Mutating an antibody Fv against a Bacteroidales carboxypeptidase-like regulatory domain-containing protein

Target sequence: MKKLAVILIATILAANVVSARNDDKKEAKSSNTSSMVKTIKGVVVDKTTGEGLAGASVMVNDKVIYTDFEGNFSVKLSEPKAKIRVGLISYSTTELEINKNLNELKVELDAVE

Starting Fv: VH: QVQLQESGAELVRPGASVKLSCKASGYTFTNYFMNWVKQRPGQGLEWIGNIFLYDGDTNYNQKFKDKATLTVDKSSNTAYIQLSSPTSEDSAVYYCTRNRPTSAYWGQGTTLTVSA VL: DIQLTQSPALMSASPGEKVTMTCSASSSISYVYWYQQKPRSSPKPWIYLTSKLASGVPARFSGSGSGTSYSLTISSMEAEDAATYYCQQRYLYPLTFGGGTKLELK

Structure prediction before any mutation:
């Protein structure tokens, strides 16, 4: 099942269709209040080898997404801060806090014996 | 396979607003930030801001907040930077870039010259 | 704002010499990106995620570091390595670049 992470990444790509429908509402004004949704990008890597970890789960609030072949992910943050929980089979789970000032981050996971 | 094609060189008079473009090709163009970077002759690189192509969300370097306006046209996969009230300080090469933690793509750059 | 200070601003190396240049961040960052720029060309991605070589970059290049201290090393200088090298942080807004290290062939 090593390739299932690819399929899950493809479901994230399907969100582009939904995105197109939202344009009609959002184009008028870019400067809004603290309620704006911000996109934060990241990569999940093996702490020891530095290699990207495909299929790692990234949970923000109630939503879960999965990293791509290179370990990349993208999450949306509607609140000023949130905790994310990053996990993968055979790795220790990592929690960290994110906020709207972040652009890109690297998440390192420790392999479990 | 991702390519960023920027608009051609521009020569403008001070105060004449100018709009530069960056057309992206490849799949899934709306799920990425397009960044804009300024480089004056013989000088380093300055980040101007970025725009998320999906929803038009913008982040600006405070230095450029009153100078630059970033927009996107989803139907043509094109990002734009508009420079208001250009002065000689705005003469530079302007790059668009599409970044991921594991990759970066740069346009060829657009030279803007603001002549007195 | 996270300031990146590159050192030295200018250096020379003969073919075969080991070259090391540094990039210091004013506060901790997640990783650094390195770019190579030659005259009349756009910057080229060179090293990503601190230590991973971009496609086509010769194996004589390496990157290392963490927190606030990062470096780019060339194990054995080649004439084609003469260029200006920039580091970049993408961790916090605003995104920032170092001032560059110009590497010349001696």
């Amino acid at each position: 099942m090593k390739k299932l992470a690819v399929i899950l990444i493809a479901t994230i790509l399907a969100a582009n269709v939904v995105s197109a429908r939202n344009d009609d509402k959002k184009e008028a004004k870019s400067s809004n209040t603290s309620s704006m949704v911000k996109t934060i990008k990241g990569v999940v890597v093996d702490k020891t080898t530095g290699e990207g970890l495909a299929g790692a789960s990234v949970m923000v609030n109630d939503k879960v997404i999965y990293t791509d072949f290179e370990g990349n992910f993208s999450v949306k943050l509607s609140e000023p801060k949130a905790k994310i929980r990053v996990g993968l089979i055979s790795y220790s789970t990592t929690e960290l806090e994110i906020n709207k000032n972040l652009n890109e981050l690297k998440v390192e996971l420790d392999a479990v014996e | 396979q991702v390519q960023l094609q920027e608009s051609g060189a521009e020569l403008v008079r001070p105060g004449a607003s100018v709009k530069l473009s960056c057309k992206a090709s490849g799949y899934t163009f709306t799920n990425y930030f397009m960044n804009w970077v300024k480089q004056r002759p013989g000088q380093g690189l300055e980040w101007i801001g970025n725009i998320f192509l999906y929803d038009g969300d913008t982040n600006y370097n405070q230095k450029f907040k009153d100078k630059a306006t970033l927009t996107v046209d989803k139907s043509s996969n094109t990002a734009y930077i508009q420079l208001s009230s250009p002065t000689s300080e705005d003469s530079a090469v302007y790059y668009c870039t599409r970044n991921r933690p594991t990759s970066a793509y740069w346009g060829q750059g657009t030279t803007l010259t603001v002549s007195a | 704002d996270i300031q990146l200070t590159q050192s030295p601003a200018l250096m020379s190396a003969s073919p075969g010499e080991k070259v090391t240049m540094t990039c210091s961040a004013s506060s901790s960052i997640s990783y650094v990106y390195w770019y190579q720029q030659k005259p009349r060309s756009s910057p080229k991605p060179w090293i990503y995620l601190t230590s991973k070589l971009a496609s086509g970059v010769p194996a004589r290049f390496s990157g290392s570091g963490s927190g606030t201290s990062y470096s780019l090393t060339i194990s054995s200088m080649e004439a084609e390595d003469a260029a200006t090298y920039y580091c970049q942080q993408r961790y916090l807004y605003p995104l920032t670049f170092g001032g560059g290290t110009k590497l010349e062939l001696k």

The site is mostly strands and loops. The heavy chain (HC) meets target Lys38 through Val43, along with Asp68, Glu70 and Asn72, while the light chain (LC) lies mainly along target Asn101 through Lys106. Numbering runs sequentially along each chain, and binder residues carry HC or LC. Every structure and every effect on binding here is computed by a model, and none is measured. Each design is made from, and compared with, the best so far, called the incumbent.

1. LC Leu49, in CDR-L2, packs against target Val43. What does LC L49F do? Prediction: The mutation is harmless but brings no gain, and the starting Fv remains the incumbent. The ring keeps the Val43 contact and also reaches target Lys106, while HC Asp55 forms a salt bridge with target Lys76. There seems to be room for a larger hydrophobic group, but little reward for it.

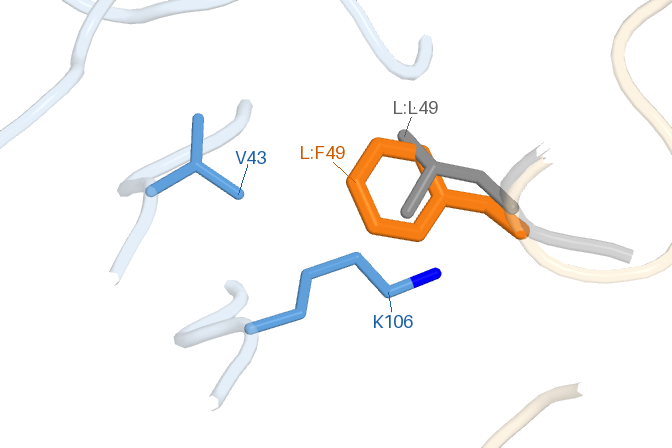
LC L49F beside target Val43 and Lys106, with the old side chain gray, the new one orange and target residues blue. Only one of the repeated predictions is pictured each time, with dashes for its possible hydrogen bonds; the text counts only contacts that most of the models share.

2. HC Pro101, in CDR-H3, rests on target Lys41, Gly42, Val43 and Glu104. How does HC P101Q fare? Prediction: Binding is far weaker, and the mutation is dropped. The model cannot place the Fv with confidence. Proline both restrains the loop and offers a compact nonpolar surface, and a long, polar glutamine probably does neither job.

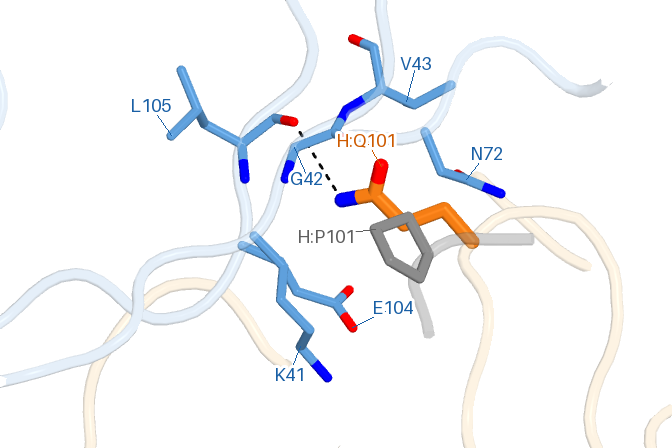
HC P101Q with target Lys41, Gly42, Val43, Asn72, Glu104 and Leu105.

3. LC Tyr93, in CDR-L3, lies across target Asn101, Leu102 and Asn103, with a backbone hydrogen bond to Asn101 and another hydrogen bond to Asn103. What follows from LC Y93L? Prediction: The modelled interface deteriorates sharply, so tyrosine stays. Leucine touches only Asn103 and the pose shifts. HC Phe52 and HC Asp57 lose target Thr39 and Lys38 respectively, although HC Asp55 again pairs with target Lys76. The broad ring probably holds this loop in a way that hydrophobicity alone cannot.

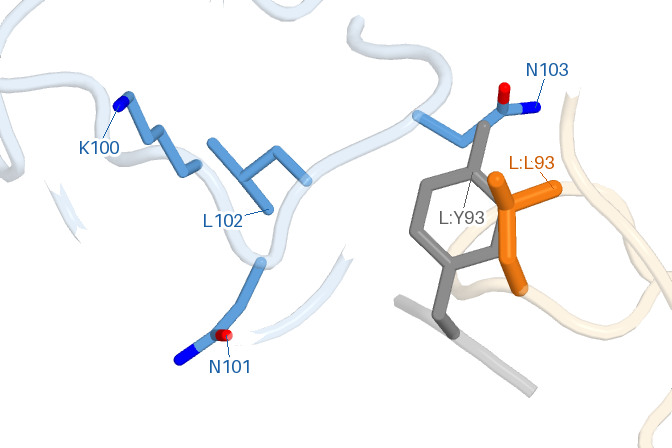
LC Y93L with target Lys100, Asn101, Leu102 and Asn103.

4. HC Asn31 has no steady target contact, HC Phe52 packs on target Thr39, and LC Ser30 hydrogen-bonds to the backbone of target Lys106. What happens with HC N31K/F52H and LC S30R together? Prediction: This design is much less likely to bind, by the model, and is set aside. No reliable pose emerges. Adding positive charge near a lysine-rich surface may hurt, as may a more polar ring against Thr39, but this design cannot separate the causes.

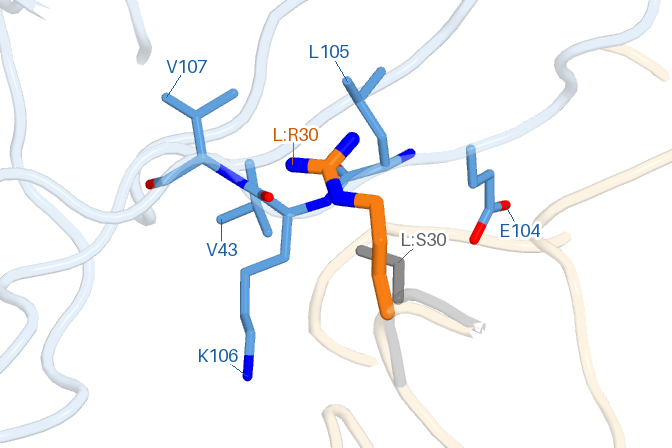
LC S30R, laid onto the earlier design's pose, with target Val43, Glu104, Leu105, Lys106 and Val107.

5. HC P101I puts a branched hydrophobic residue where proline contacts target Lys41, Gly42, Val43 and Glu104. How does it compare? Prediction: It comes out behind, and proline stays. Isoleucine keeps those contacts except Lys41, but the pose moves, parting HC Phe52 from target Thr39 and HC Asp57 from target Lys38. Nonpolar character seems to replace only part of what proline supplies.

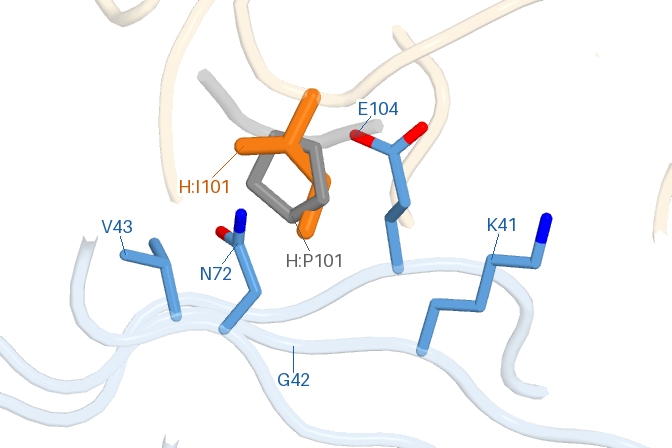
HC P101I with target Lys41, Gly42, Val43, Asn72 and Glu104.

6. HC Thr102, in CDR-H3, both packs against and hydrogen-bonds to target Glu70 and Asn72. What is the effect of HC T102Q? Prediction: The mutation is very harmful and is discarded. Glutamine touches target Val43 and bonds to the Glu70 backbone, but leaves Asn72. Nearby HC Arg100 also loses its Glu70 salt bridge and its packing on Asn72. This polar cluster appears to suit a short side chain whose hydroxyl sits close to the backbone.

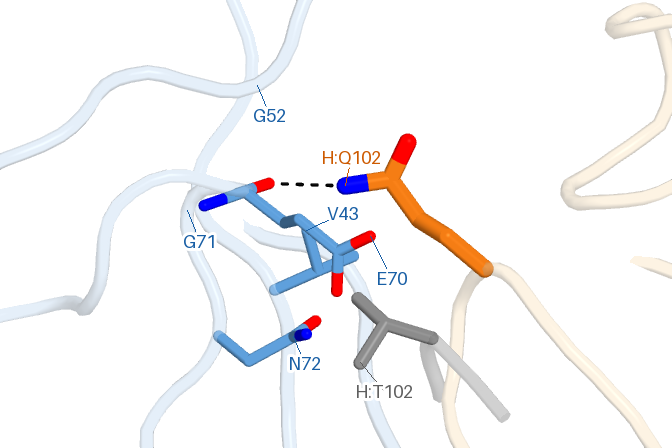
HC T102Q with target Val43, Gly52, Glu70, Gly71 and Asn72.

7. HC Asn99 makes a backbone hydrogen bond with target Lys41. LC Tyr31 hydrogen-bonds to target Glu104 and packs on Leu105 and Lys106. LC Arg90 forms a salt bridge with target Glu104 and backbone hydrogen bonds with Asn103 and Glu104. What does HC N99I with LC Y31F/R90D give? Prediction: Binding is far weaker, and the incumbent stands. The model settles on no convincing complex. R90D is a plausible cause, since it sets an acid against Glu104, but none of these mutations is isolated.

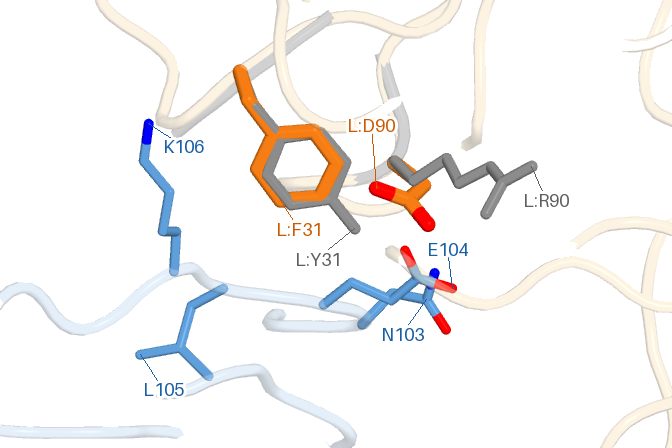
LC R90D and LC Y31F, laid onto the earlier design's pose, with target Asn103, Glu104, Leu105 and Lys106.

8. What about HC P101L, again replacing the proline that sits on target Lys41, Gly42, Val43 and Glu104? Prediction: The design falls far behind and is not kept. Its placement on the target is uncertain. With glutamine, isoleucine and leucine all worse, proline's small size and constrained backbone probably matter more than hydrophobicity.

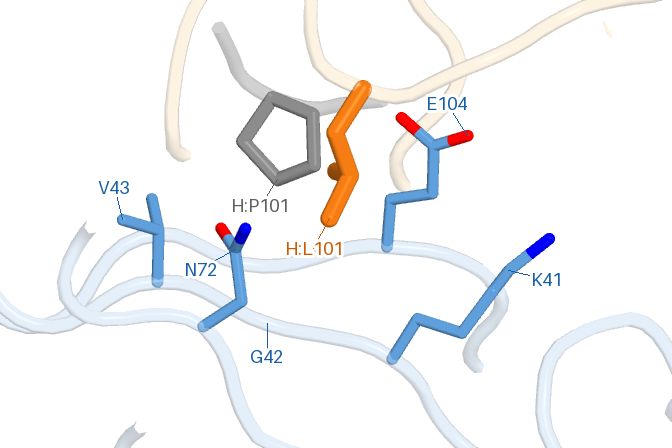
HC P101L with target Lys41, Gly42, Val43, Asn72 and Glu104.

9. LC L49V shortens the leucine that touches target Val43. What results? Prediction: The Fv is far less likely to bind, by the model, so leucine stays. There is no trustworthy pose to inspect. Since phenylalanine is tolerated, valine may be too short to reach Val43, or its branching near the backbone may be awkward.

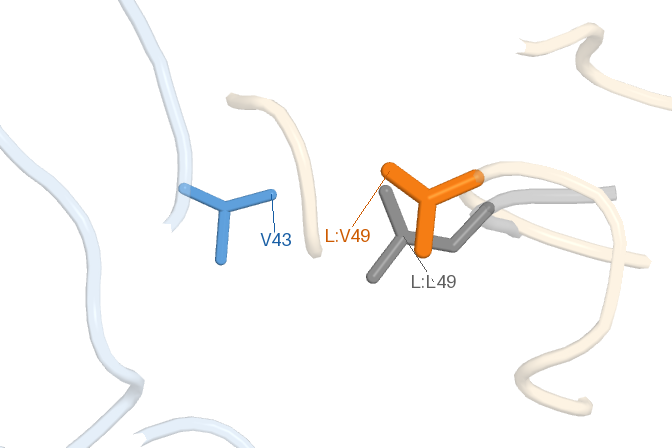
LC L49V with target Val43.

10. HC Asp57, in CDR-H2, packs on target Lys38 and forms a salt bridge with it. How does HC D57E fare? Prediction: The modelled interface improves, and this design becomes the incumbent. Glutamate gives up the salt bridge but packs on both Lys38 and Thr39, hydrogen-bonding to Thr39 and its backbone. The extra reach may help in this setting. The bridge from HC Asp55 to target Lys76 also appears, though it did so in designs 1 and 3 without a gain.

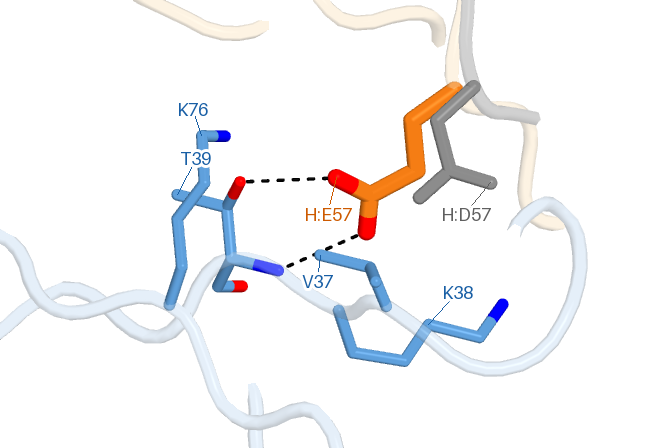
HC D57E with target Val37, Lys38, Thr39 and Lys76.

11. LC Tyr31, in CDR-L1, now hydrogen-bonds to target Glu104 and packs on Glu104 and Lys106. What does LC Y31K do? Prediction: Binding is much weaker, and the mutation is dropped. Lysine touches both residues but makes neither a hydrogen bond nor a salt bridge. The pose shifts, HC Glu57 stops packing on target Thr39, and HC Arg100 loses target Asp68 and Asn72. A flat ring probably suits this spot better than a flexible cation beside Lys106.

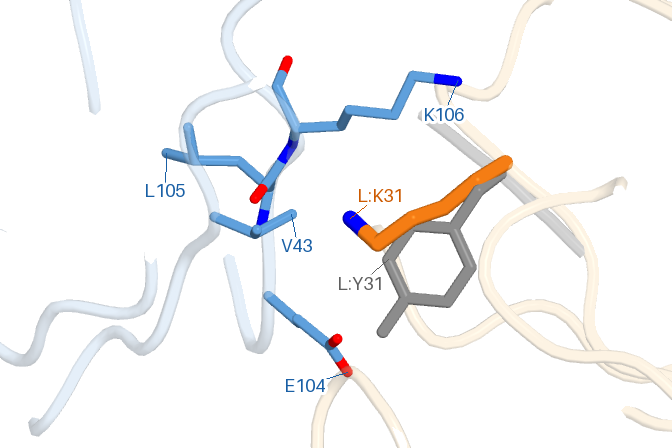
LC Y31K with target Val43, Glu104, Leu105 and Lys106.

12. LC Y31W enlarges that same ring against target Glu104 and Lys106. Where does it land? Prediction: It comes out behind the incumbent, though less severely than lysine, and is not kept. Tryptophan retains the Glu104 hydrogen bond and Lys106 packing, but no longer packs on Glu104, and HC Thr102 stops packing on target Asn72. The indole may be too bulky, and the hydrogen bond alone is apparently not enough.

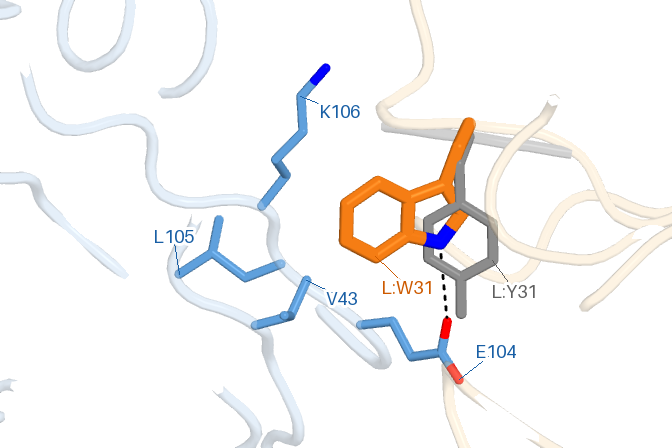
LC Y31W with target Val43, Glu104, Leu105 and Lys106.

13. LC Y93S keeps a hydroxyl but removes the ring covering target Asn101, Leu102 and Asn103. What is the outcome? Prediction: The change is severely harmful, and tyrosine stays. The model finds no dependable binding arrangement. As with leucine, the likely problem is the loss of a broad surface that spans the loop.

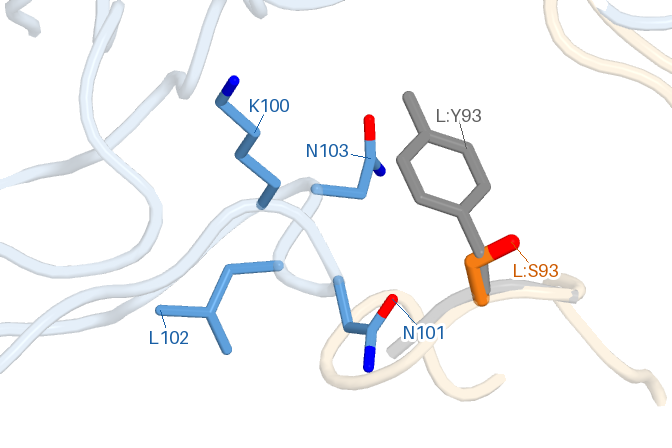
LC Y93S, laid onto the earlier design's pose, with target Lys100, Asn101, Leu102 and Asn103.

14. In the incumbent, LC Ser30 only grazes target Lys106. What does LC S30R do on its own? Prediction: The modelled interface deteriorates, and serine stays. Arginine finds no lasting partner and the pose shifts, costing the packing of HC Thr102 on target Asn72 and of LC Tyr93 on target Asn101. Repulsion from Lys106 is possible, though the contacts do not establish it. This mutation may have contributed to the loss in design 4.

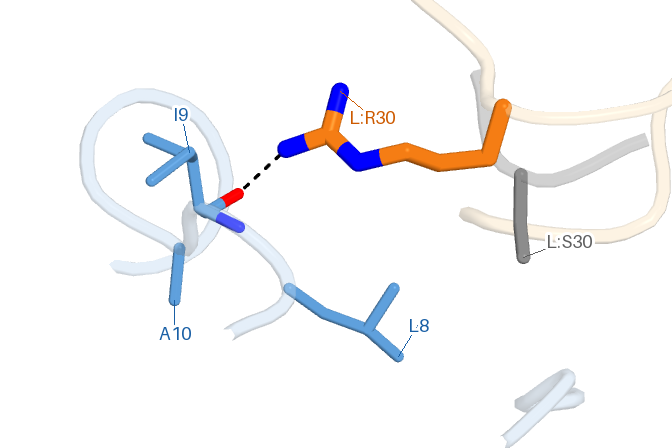
LC S30R with target Leu8, Ile9 and Ala10.

15. HC Asn31, in CDR-H1, makes no consistent contact with the target. What follows from HC N31D? Prediction: Binding is stronger, and this design takes over as incumbent. Aspartate forms a salt bridge and a backbone hydrogen bond with target Lys41, and a hydrogen bond with target Ser74. With almost no change in size, the negative charge probably turns an idle position into a partner for the lysine.

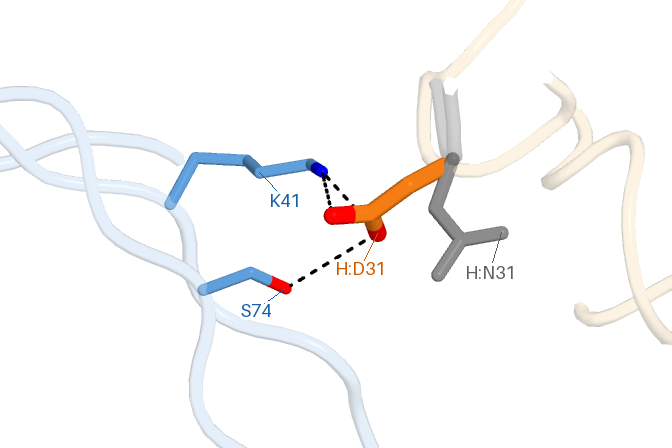
HC N31D with target Lys41 and Ser74.

16. HC Tyr54 has no steady target contact, HC Asn99 now just brushes target Glu104, and LC Tyr31 hydrogen-bonds to Glu104 and packs on target Lys106. How does HC Y54E/N99T with LC Y31F compare? Prediction: The design comes out ahead, and all three mutations are carried forward. HC Glu54 forms a salt bridge with target Lys76, while HC Thr99 still hardly touches Glu104. LC Phe31 packs on Glu104, Leu105 and Lys106, and LC Tyr33 now supplies a hydrogen bond to Glu104. LC Leu49 gains contact with Lys106 as LC Ser30 loses its bond to that residue's backbone. The new charge pair and the ring packing could both help, but neither can be credited alone.

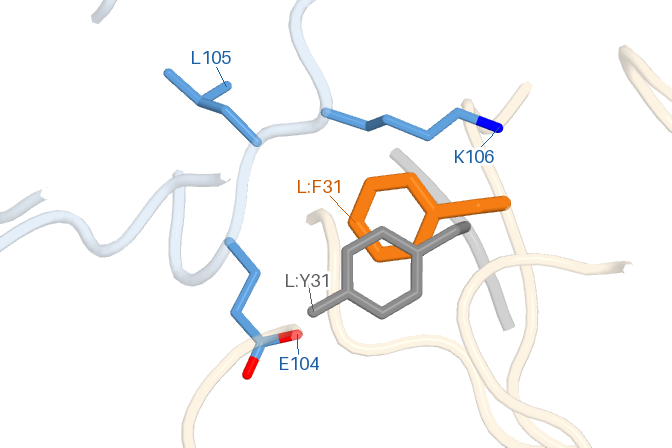
LC Y31F with target Glu104, Leu105 and Lys106.

17. HC Glu57 packs on target Lys38 and hydrogen-bonds to Thr39 and its backbone. What happens when HC E57D restores the original residue? Prediction: Binding is essentially unchanged, so the incumbent keeps glutamate. Aspartate trades the Thr39 bonds for the Lys38 salt bridge, and HC Thr58 regains a backbone hydrogen bond with Lys38. The advantage in design 10 seems to depend on context, since either acid serves here.

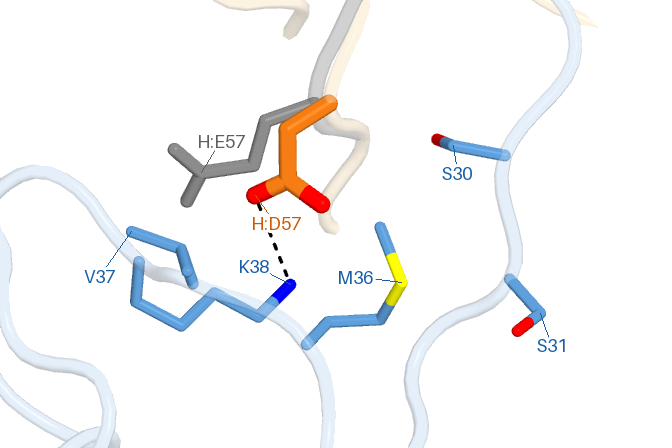
HC E57D with target Ser30, Ser31, Met36, Val37 and Lys38.

18. HC Phe33 packs on target Thr39 and Lys41, LC Phe31 lies on target Glu104 through Lys106, and LC Lys52 forms a salt bridge with target Glu51. What does HC F33N with LC F31K/K52Y give? Prediction: The design is far less likely to bind, by the model, and the incumbent stands. No confident complex forms. Aromatic packing and a charge pair are removed at once, so blame cannot be divided, although lysine at LC 31 already fared badly alone.

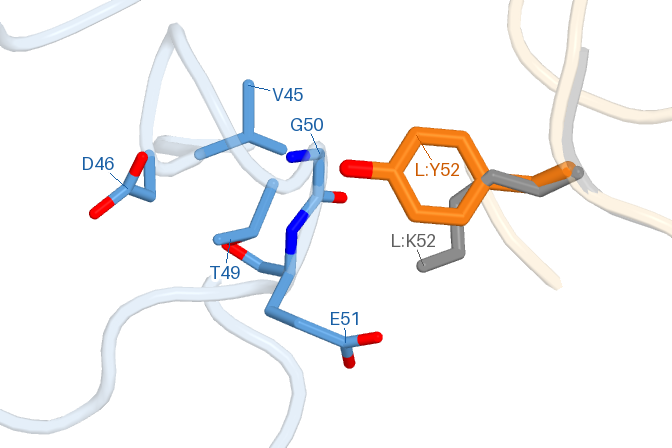
LC K52Y, laid onto the earlier design's pose, with target Val45, Asp46, Thr49, Gly50 and Glu51.

The best overall is design 16, carrying HC N31D/Y54E/D57E/N99T and LC Y31F. Its predicted binding is far stronger than that of the starting Fv, and the model is confident in its interface.

Final Fv: VH: QVQLQESGAELVRPGASVKLSCKASGYTFTDYFMNWVKQRPGQGLEWIGNIFLEDGETNYNQKFKDKATLTVDKSSNTAYIQLSSPTSEDSAVYYCTRTRPTSAYWGQGTTLTVSA VL: DIQLTQSPALMSASPGEKVTMTCSASSSISFVYWYQQKPRSSPKPWIYLTSKLASGVPARFSGSGSGTSYSLTISSMEAEDAATYYCQQRYLYPLTFGGGTKLELK

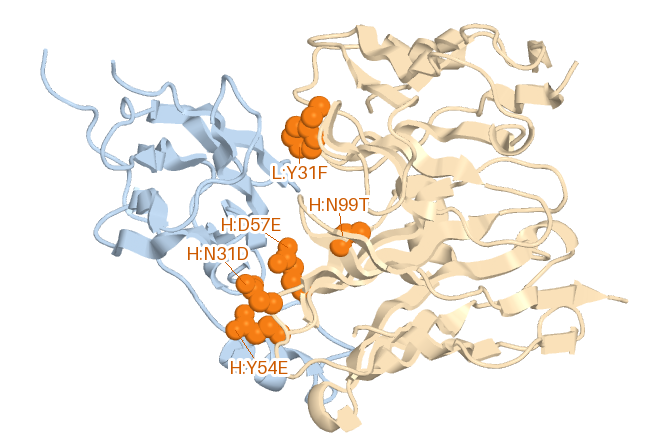
The whole final complex, with the target pale blue, the binder pale orange and side chains that differ from the start as orange spheres.

The predictions favor an intact core: proline at HC 101 against target Lys41 through Val43, a short hydroxyl-bearing threonine at HC 102 against Glu70 and Asn72, and tyrosine at LC 93 across Asn101 through Asn103. They favor leucine or phenylalanine at LC 49 against target Val43, and phenylalanine or tyrosine at LC 31 beside Glu104 and Lys106. HC Phe33, HC Phe52, HC Arg100, LC Lys52 and LC Arg90 also carry the modelled interface, though none is tested alone.

Around that core, the predictions favor acids facing the target's lysines: aspartate at HC 31 for Lys41, either acid at HC 57 near Lys38 and Thr39, and, on evidence from a combined design only, glutamate at HC 54 for Lys76. They disfavor positive charge at LC 30 or LC 31, tryptophan at LC 31, valine at LC 49, longer side chains at HC 101 or HC 102, and loss of the ring at LC 93.